# Editing a minibinder for a MerR HTH family regulatory protein

The target is a MerR HTH family regulatory protein from Rhodoblastus acidophilus.

Target sequence: MNAPLDIPKFSTADVANAAGIPVETLRTWVKRGDLALIHGTPDRFSPGVGRTRQFTLRRALNVVLTAELVRNNLSVKEASQAALNFTDIGEGVYDPSEDALTDESVPARDPGELFRDGETVLVVRFPKGGGRIEASVERLEDAVTTLFSRENKEFYSAFLVDLDAVHDRANSILNKYHV

Starting binder sequence: MDLEEEIAKVKKNSKKGKLSKEDKEELRYALKSYLDANGIDYDEKMLEKILKYIIRKIEEYLER

Modelled complex:
């Protein structure tokens, strides 16, 4: 867990600025436990102790994407869990005839990274009749091909986020706080 | 259950190379417990993807 994504580095203010939300909004999300995070990061201190919390880039990306989804009418909890599909869940070749936990080819995408080829999108699908949204990270061309196929009629609507743009914008803003 | 503590324990106690089946099952249990405690919805496919990444990163650490 020592990838560049997991080095604690950014203040709450840095992350809120990158996400385009007020700092107090981000503090509220943290305090309420609305942010879903899977990969633990080195956290020297409890959240809120002297306001010394430092976010990793992974957590910052989750917040940035969460904020974008909230601006598009998801609840904070829904948005953060959808964003996990980008920040904390990867994409790889899965062969159910083999032990997927031991010997796998190089994954197509590690958690928190873009696909090495093609455009990366978050697809948020709304089930017919309501219920829990479904989120996945896909290459744009694959998403477009399958989104409205005759075989996939469980959804009437979907919301797409350009993860290349989100990733690059967030990194651009956050990198100006580097030494 | 603290997932980061279980990861650290496995790193400390494991021999170099691949994790044992027992280590992997301990990590799976810790991951499930973490997701449940934090109200994170998952299915088996999601669980396997997360676990695969965790195991790979631990095994990479053990090989270095």
């Amino acid at each position: 867990m020592n990838a560049p994504l997991d080095i604690p580095k950014f203040s709450t203010a840095d992350v809120a600025n990158a996400a385009g939300i007020p700092v107090e909004t981000l503090r509220t999300w943290v305090k309420r436990g609305d942010l879903a995070l899977i990969h633990g990061t080195p956290d020297r201190f409890s959240p809120g102790v002297g306001r010394t919390r430092q976010f990793t880039l992974r957590r910052a990306l989750n917040v940035v994407l969460t904020a974008e989804l909230v601006r598009n009418n998801l609840s904070v909890k829904e948005a953060s869990q959808a964003a996990l599909n980008f920040t904390d869940i990867g994409e790889g070749v899965y062969d159910p005839s083999e032990d997927a936990l031991t010997d796998e080819s190089v994954p197509a995408r590690d958690p928190g990274e873009l696909f090495r080829d093609g455009e990366t999108v978050l697809v948020v699908r709304f089930p017919k009749g309501g219920g829990r949204i479904e989120a996945s990270v896909e290459r744009l061309e694959d998403a477009v091909t399958t989104l409205f196929s005759r075989e996939n009629k469980e959804f009437y609507s979907a919301f797409l986020v350009d993860l290349d743009a989100v990733h690059d914008r967030a990194n651009s803003i956050l990198n100006k706080y580097h030494v | 259950m603290d997932l980061e503590e279980e990861i650290a324990k496995v790193k400390k106690n494991s021999k170099k190379g691949k994790l044992s089946k027992e280590d992997k099952e301990e990590l799976r249990y810790a991951l499930k417990s973490y997701l449940d405690a934090n109200g994170i919805d998952y299915d088996e496919k999601m669980l396997e993807k997360i676990l695969k990444y965790i195991i790979r990163k631990i095994e990479e650490y053990l090989e270095r």

Every structure and every change in binding described here comes from computation, not from measurement.

## p.Glu48Lys and p.Ile50Lys

What happens when two lysines enter the binder's third helix? The predicted effect is strongly negative, and the variant cannot be placed reliably on the target. In the starting design, our first template, Glu48 only grazes target Leu101, while Ile50 rests against target Ile38 and Ile89. A charge between those hydrophobic side chains is the likelier problem, though the edits are not tested apart.

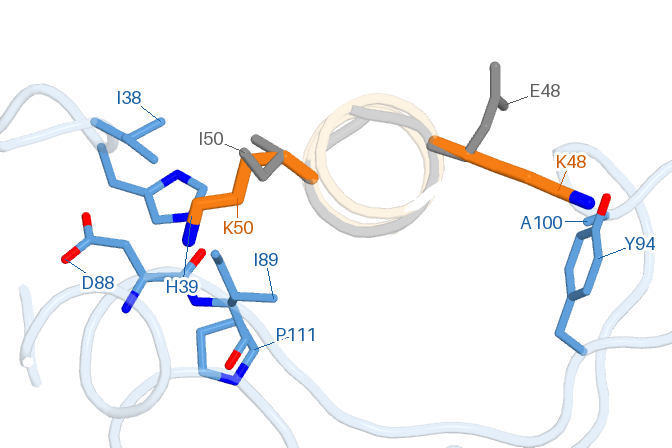
The p.Ile50Lys and p.Glu48Lys variant is laid onto the template's pose near target Ile38, Ile89 and Tyr94, with old side chains gray, new ones orange and target residues blue. Only one of the repeated predictions is pictured each time, with dashes for its possible hydrogen bonds; the description keeps to bonds found in a majority of the models.

## p.Lys18Arg and p.Tyr34Ile

Can the binder take arginine in a loop and isoleucine in its second helix? This variant is expected to be a much weaker binder, with no dependable binding position. Lys18 only brushes target Asp103, and arginine keeps its charge. Tyr34 hydrogen-bonds to the backbone of target Leu37, which an isoleucine side chain cannot do, so that loss may matter more.

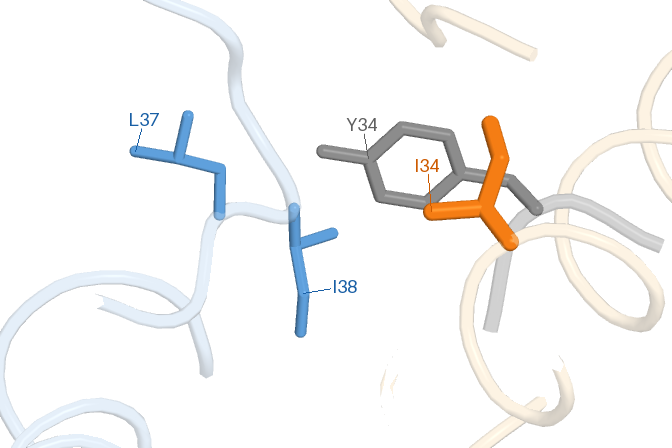
The edit p.Tyr34Ile is shown with target Leu37 and Ile38.

## p.Leu35Met, p.Asp41Tyr and p.Lys49Ile

How does the binder fare with methionine in helix 2, tyrosine in the following loop and isoleucine in helix 3? Together they are predicted to diminish binding sharply, leaving the complex uncertain. In the template, Leu35 leans on target Ile38. Asp41 forms a salt bridge with target Arg132 and a backbone hydrogen bond to target Gln81, while Lys49 touches target Ile89 and pairs with target Glu91. Both salt bridges become impossible at once, but no single edit can be blamed.

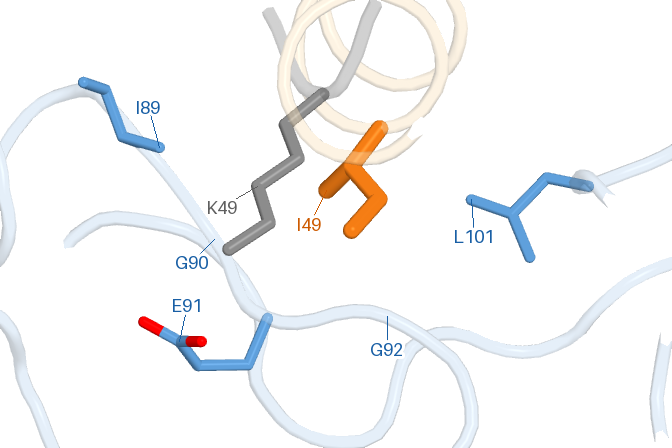
A close-up shows p.Lys49Ile beside target Ile89, Glu91 and Gly92.

## p.Asp41Asn and p.Tyr53Lys

What if the loop aspartate becomes an amide and a helix 3 tyrosine becomes lysine? By the model, the variant is far less likely to bind, and its placement is unresolved. Asparagine lacks the charge that pairs with target Arg132. Lysine removes the ring that lies against target His39 and Pro111, and a flexible, charged chain is probably a poor substitute for that flat surface.

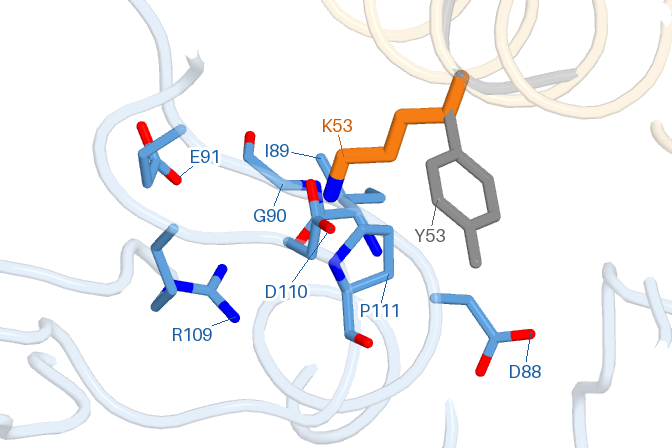
The variant, laid onto the template's pose, shows p.Tyr53Lys near target Ile89, Asp110 and Pro111.

## p.Asp41Asn, p.Ile54Phe and p.Arg56Ser

And if the same asparagine comes with phenylalanine and serine in helix 3? The combination is predicted to be very harmful, again without a trustworthy complex. Ile54 sits against target His39, where a ring might be too bulky. Arg56 lies along target Pro107 and forms a salt bridge with target Asp110, both probably beyond serine's reach. The asparagine is common to this variant and the previous one, but is never tested alone. The starting design remains the template.

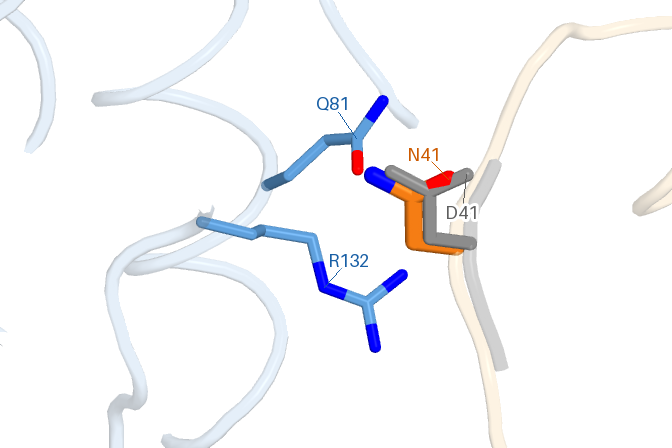
With the variant laid onto the template's pose, p.Asp41Asn appears beside target Gln81 and Arg132.

## p.Lys32Ile, p.Tyr34Arg and p.Lys45Glu

What comes of isoleucine and arginine in helix 2, plus a charge reversal in helix 3? The predicted effect is positive, and all three edits enter the template. Binder positions 32 and 45 have no lasting target contact before or after. Where Tyr34 bonded to the backbone of target Leu37, Arg34 bonds to the backbone of target Ile38 and Gly40 and lies against Ile38 and Pro42.

Arginine's long chain and hydrogen-bond donors plausibly suit this loop, although the credit belongs to the set. The binder also shifts: its Asn38 takes over the bond to target Leu37, while its Lys49 leaves target Ile89.

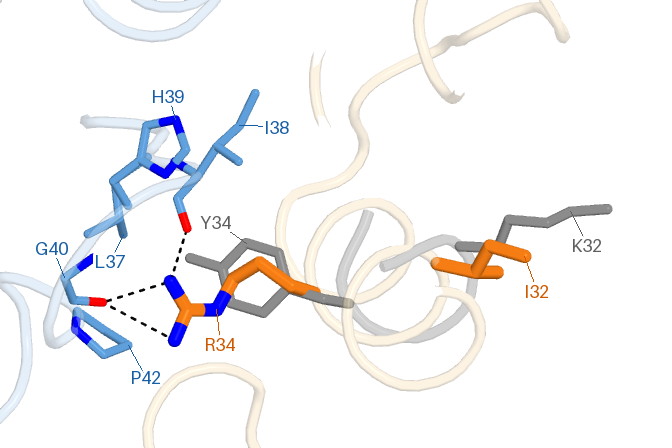
The edits p.Tyr34Arg and p.Lys32Ile are shown with target Leu37, Ile38, Gly40 and Pro42.

## p.Asp41Tyr and p.Glu48Phe

How do aromatic rings do in place of two acids, in the loop and helix 3? They are predicted to boost binding, and both are carried forward. Glu48 had no stable contact, whereas Phe48 nestles among target Val93, Tyr94, Asp95, Ala100 and Leu101. Covering this largely hydrophobic patch is the likeliest source of the gain.

Tyr41 trades the salt bridge with target Arg132 for a nonionic contact with it, and binder Lys49 loses its bridge to target Glu91. Neither bridge is therefore essential in this setting, and the tyrosine, earlier part of a poor variant, is acceptable here.

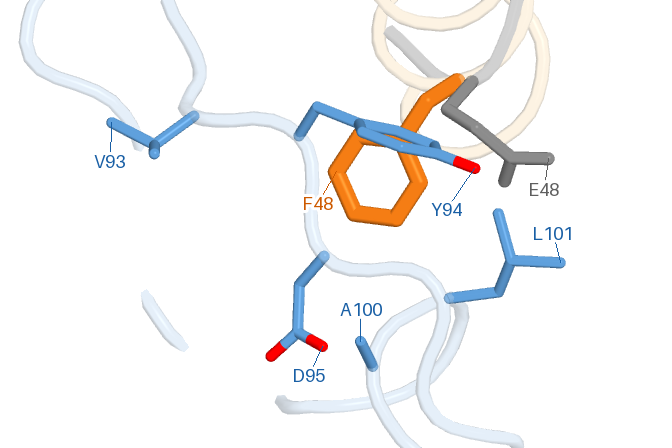
The edit p.Glu48Phe is shown among target Val93, Tyr94, Asp95, Ala100 and Leu101.

## p.Glu45Gln and p.Lys49Glu

What follows from neutralizing one helix 3 charge and reversing another? The variant is expected to be a weaker binder than the template. Gln45 touches target Tyr94 just as Glu45 does. Glu49 stays against target Gly92 and adds a bond to its backbone, but gives up lysine's regained contact with target Ile89, and binder Phe48 slips off target Val93. An acid near target Glu91 may also be repelled.

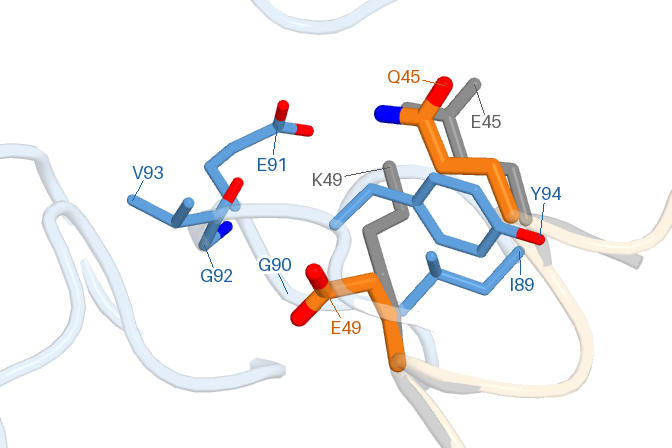
The edits p.Lys49Glu and p.Glu45Gln appear with target Ile89, Glu91, Gly92 and Tyr94.

## p.Lys24His and p.Arg34Trp

Does helix 2 take to histidine and tryptophan? The pair is predicted to be harmful. His24 only skims target Thr102, on which Lys24 rests. Trp34 bonds to the backbone of target Leu37 but loses arginine's hold on target Ile38, Gly40 and Pro42, and binder Asn38 loses its own bond to Leu37. The rigid ring seems unable to reproduce arginine's network.

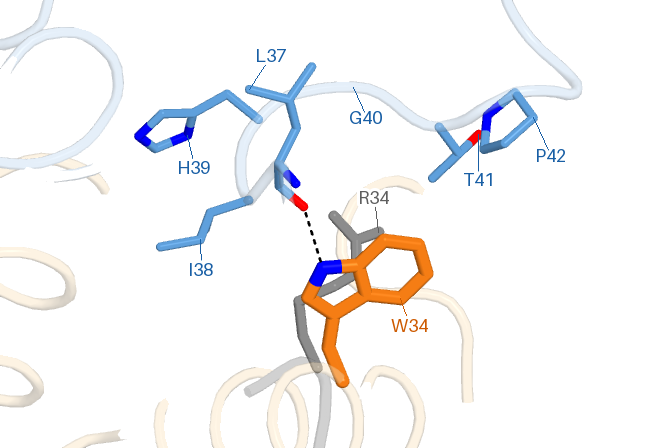
A close-up shows p.Arg34Trp beside the target loop from Leu37 to Pro42.

## p.Tyr41Trp and p.Ile55Leu

What about a larger ring in the loop and an isomer swap in helix 3? These edits are predicted to be harmless but no advance, so the template stays. Trp41 lies against target Arg132 as tyrosine does, and Leu55 keeps isoleucine's contact with target Leu101 while adding Thr102. Elsewhere, binder Lys52 gains a bond to target Ser105 and binder Asn38 loses its bond to target Leu37, changes that may offset each other.

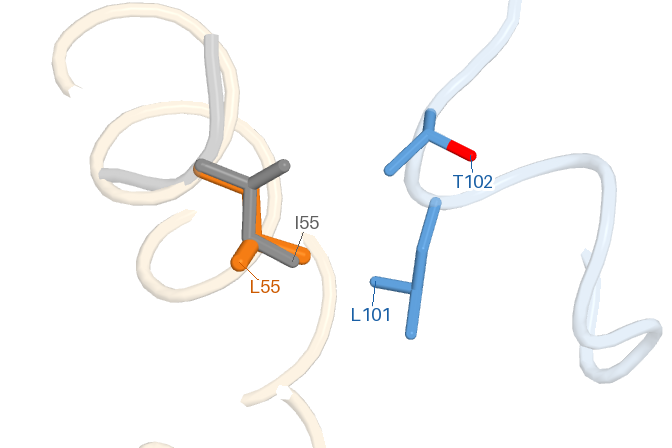
The edit p.Ile55Leu is shown with target Leu101 and Thr102.

## p.Asp2Pro and p.Arg34Ser

What do a proline near the binder's N-terminus and a serine in helix 2 bring? The model makes this variant less likely to bind. Neither residue at position 2 holds the target. Ser34 hardly reaches target Leu37 and Ile38, so arginine's backbone bonds vanish, as does the bond from binder Asn38. With both a bulky and a small replacement faring poorly, arginine's reach and donors look important, though each replacement has a companion edit.

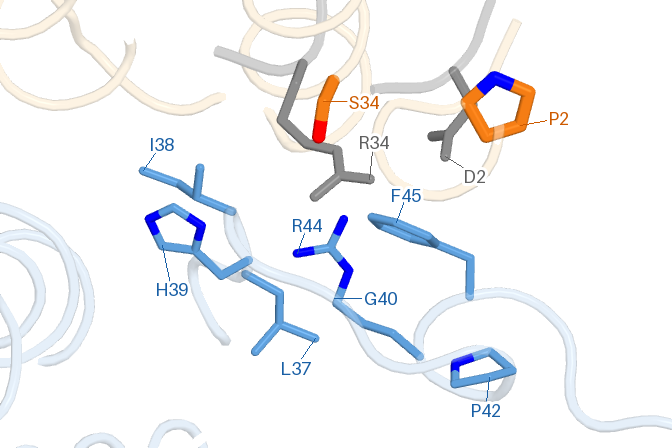
The edits p.Arg34Ser and p.Asp2Pro appear with target Leu37, Ile38, Gly40 and Pro42.

## p.Leu3Lys and p.Asn38Asp

What happens when helix 1 gains a positive charge and helix 2 a negative one? The predicted effect is large and negative. Lys3 loses leucine's faint touch on target Ile38. Asp38 loses asparagine's bond to the backbone of target Leu37, and binder Glu4 and Arg34 both release target Gly40. An amide can donate a hydrogen bond to a backbone carbonyl, whereas a carboxylate would be repelled, which could unsettle the whole loop contact.

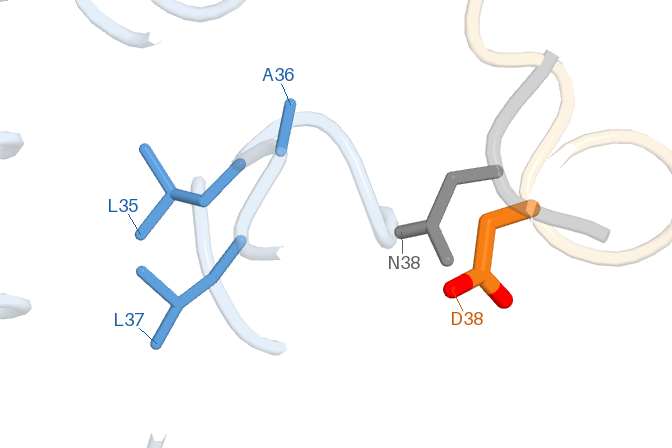
The edit p.Asn38Asp is shown beside target Leu35, Ala36 and Leu37.

## p.Glu4Asp and p.Glu59Met

How does a shorter acid in helix 1 combine with methionine in helix 3? Predicted binding is essentially unchanged, and neither edit is kept from this variant. Asp4 apparently falls short of the backbone of target Gly40, to which Glu4 bonds, and binder Arg34 loses its bond there too. Met59 settles against target Thr102, which glutamate only brushes. A loss at one end may cancel a gain at the other.

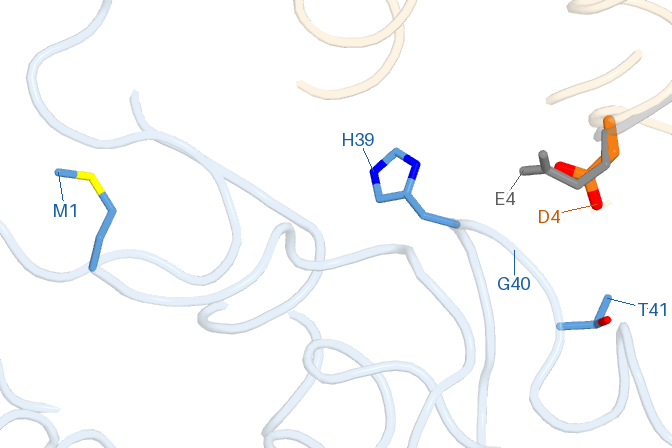
A close-up shows p.Glu4Asp near target His39, Gly40 and Thr41.

## p.Asn38Gln and p.Glu59Met

And if that methionine comes with a longer amide in helix 2? This variant is expected to be a stronger binder and becomes the template. Gln38 preserves the bond to the backbone of target Leu37, and Met59 again rests on target Thr102, plausibly against its methyl group. Binder Lys52 bonds to target Ser105, though binder Lys18 and Lys24 let go of target Glu104 and Thr102. The methionine may pay off now that binder Glu4 is intact, but glutamine could contribute too.

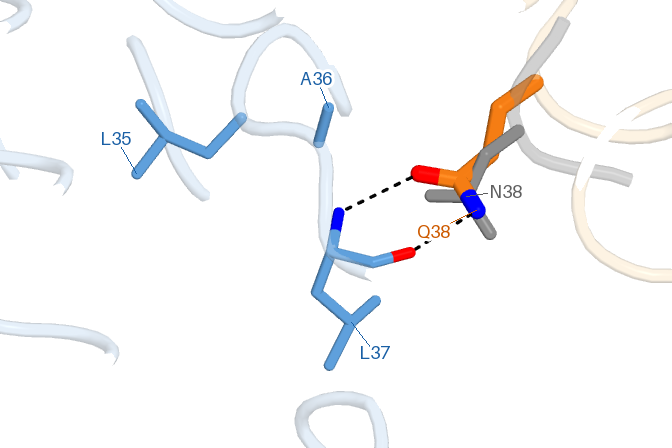
The edit p.Asn38Gln appears with target Leu35, Ala36 and Leu37.

## p.Leu3Tyr and p.Lys24Glu

What is the effect of a ring in helix 1 and a charge reversal in helix 2? They are predicted to diminish binding, so the template stands. Tyr3 makes fuller contact with target Ile38 than leucine does, yet binder Phe48 loses target Val93, and binder Lys49 loses target Glu91 and Gly92. Position 24 stays marginal to the interface, although glutamate may be unwelcome near target Glu98. The local contacts do not clearly explain the drop.

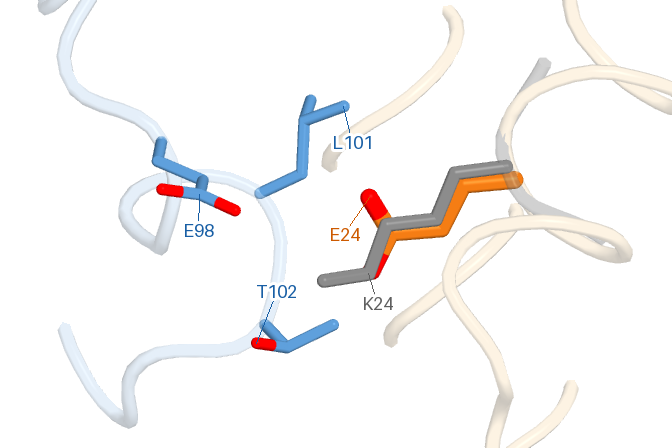
The edit p.Lys24Glu is shown near target Glu98, Leu101 and Thr102.

## The best design and what the target wants

The best design carries p.Lys32Ile, p.Tyr34Arg, p.Asn38Gln, p.Asp41Tyr, p.Lys45Glu, p.Glu48Phe and p.Glu59Met. It is predicted to bind far better than the start, and its interface is modelled with confidence.

Final binder sequence: MDLEEEIAKVKKNSKKGKLSKEDKEELRYALISRLDAQGIYYDEEMLFKILKYIIRKIMEYLER

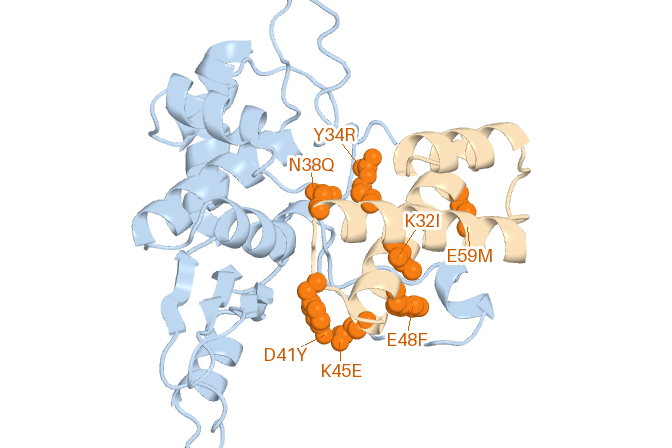
The whole final complex has the target in pale blue and the binder in pale orange, with side chains that differ from the start as orange spheres.

Along the target's loop from Leu37 to Gly40, the predictions favor side chains that reach its backbone: arginine at binder position 34, an amide at 38 and glutamate at 4. Beside target Arg132, either tyrosine or tryptophan serves at binder position 41.

On helix 3, they favor phenylalanine at 48 for the patch around target Tyr94 and Leu101, and hydrophobic residues at 50 for target Ile38 and Ile89, at 55 for Leu101 and at 59 for Thr102. Binder Tyr53 and Ile54 cover target His39, while binder Lys49, Lys52 and Arg56 meet target Glu91, Asp103 and Asp110, respectively.

The predictions argue against acids at binder positions 38 and 49, lysine at 50 or 53, and replacing Arg34 with serine or tryptophan. Since every variant combines edits, each of these preferences is an inference.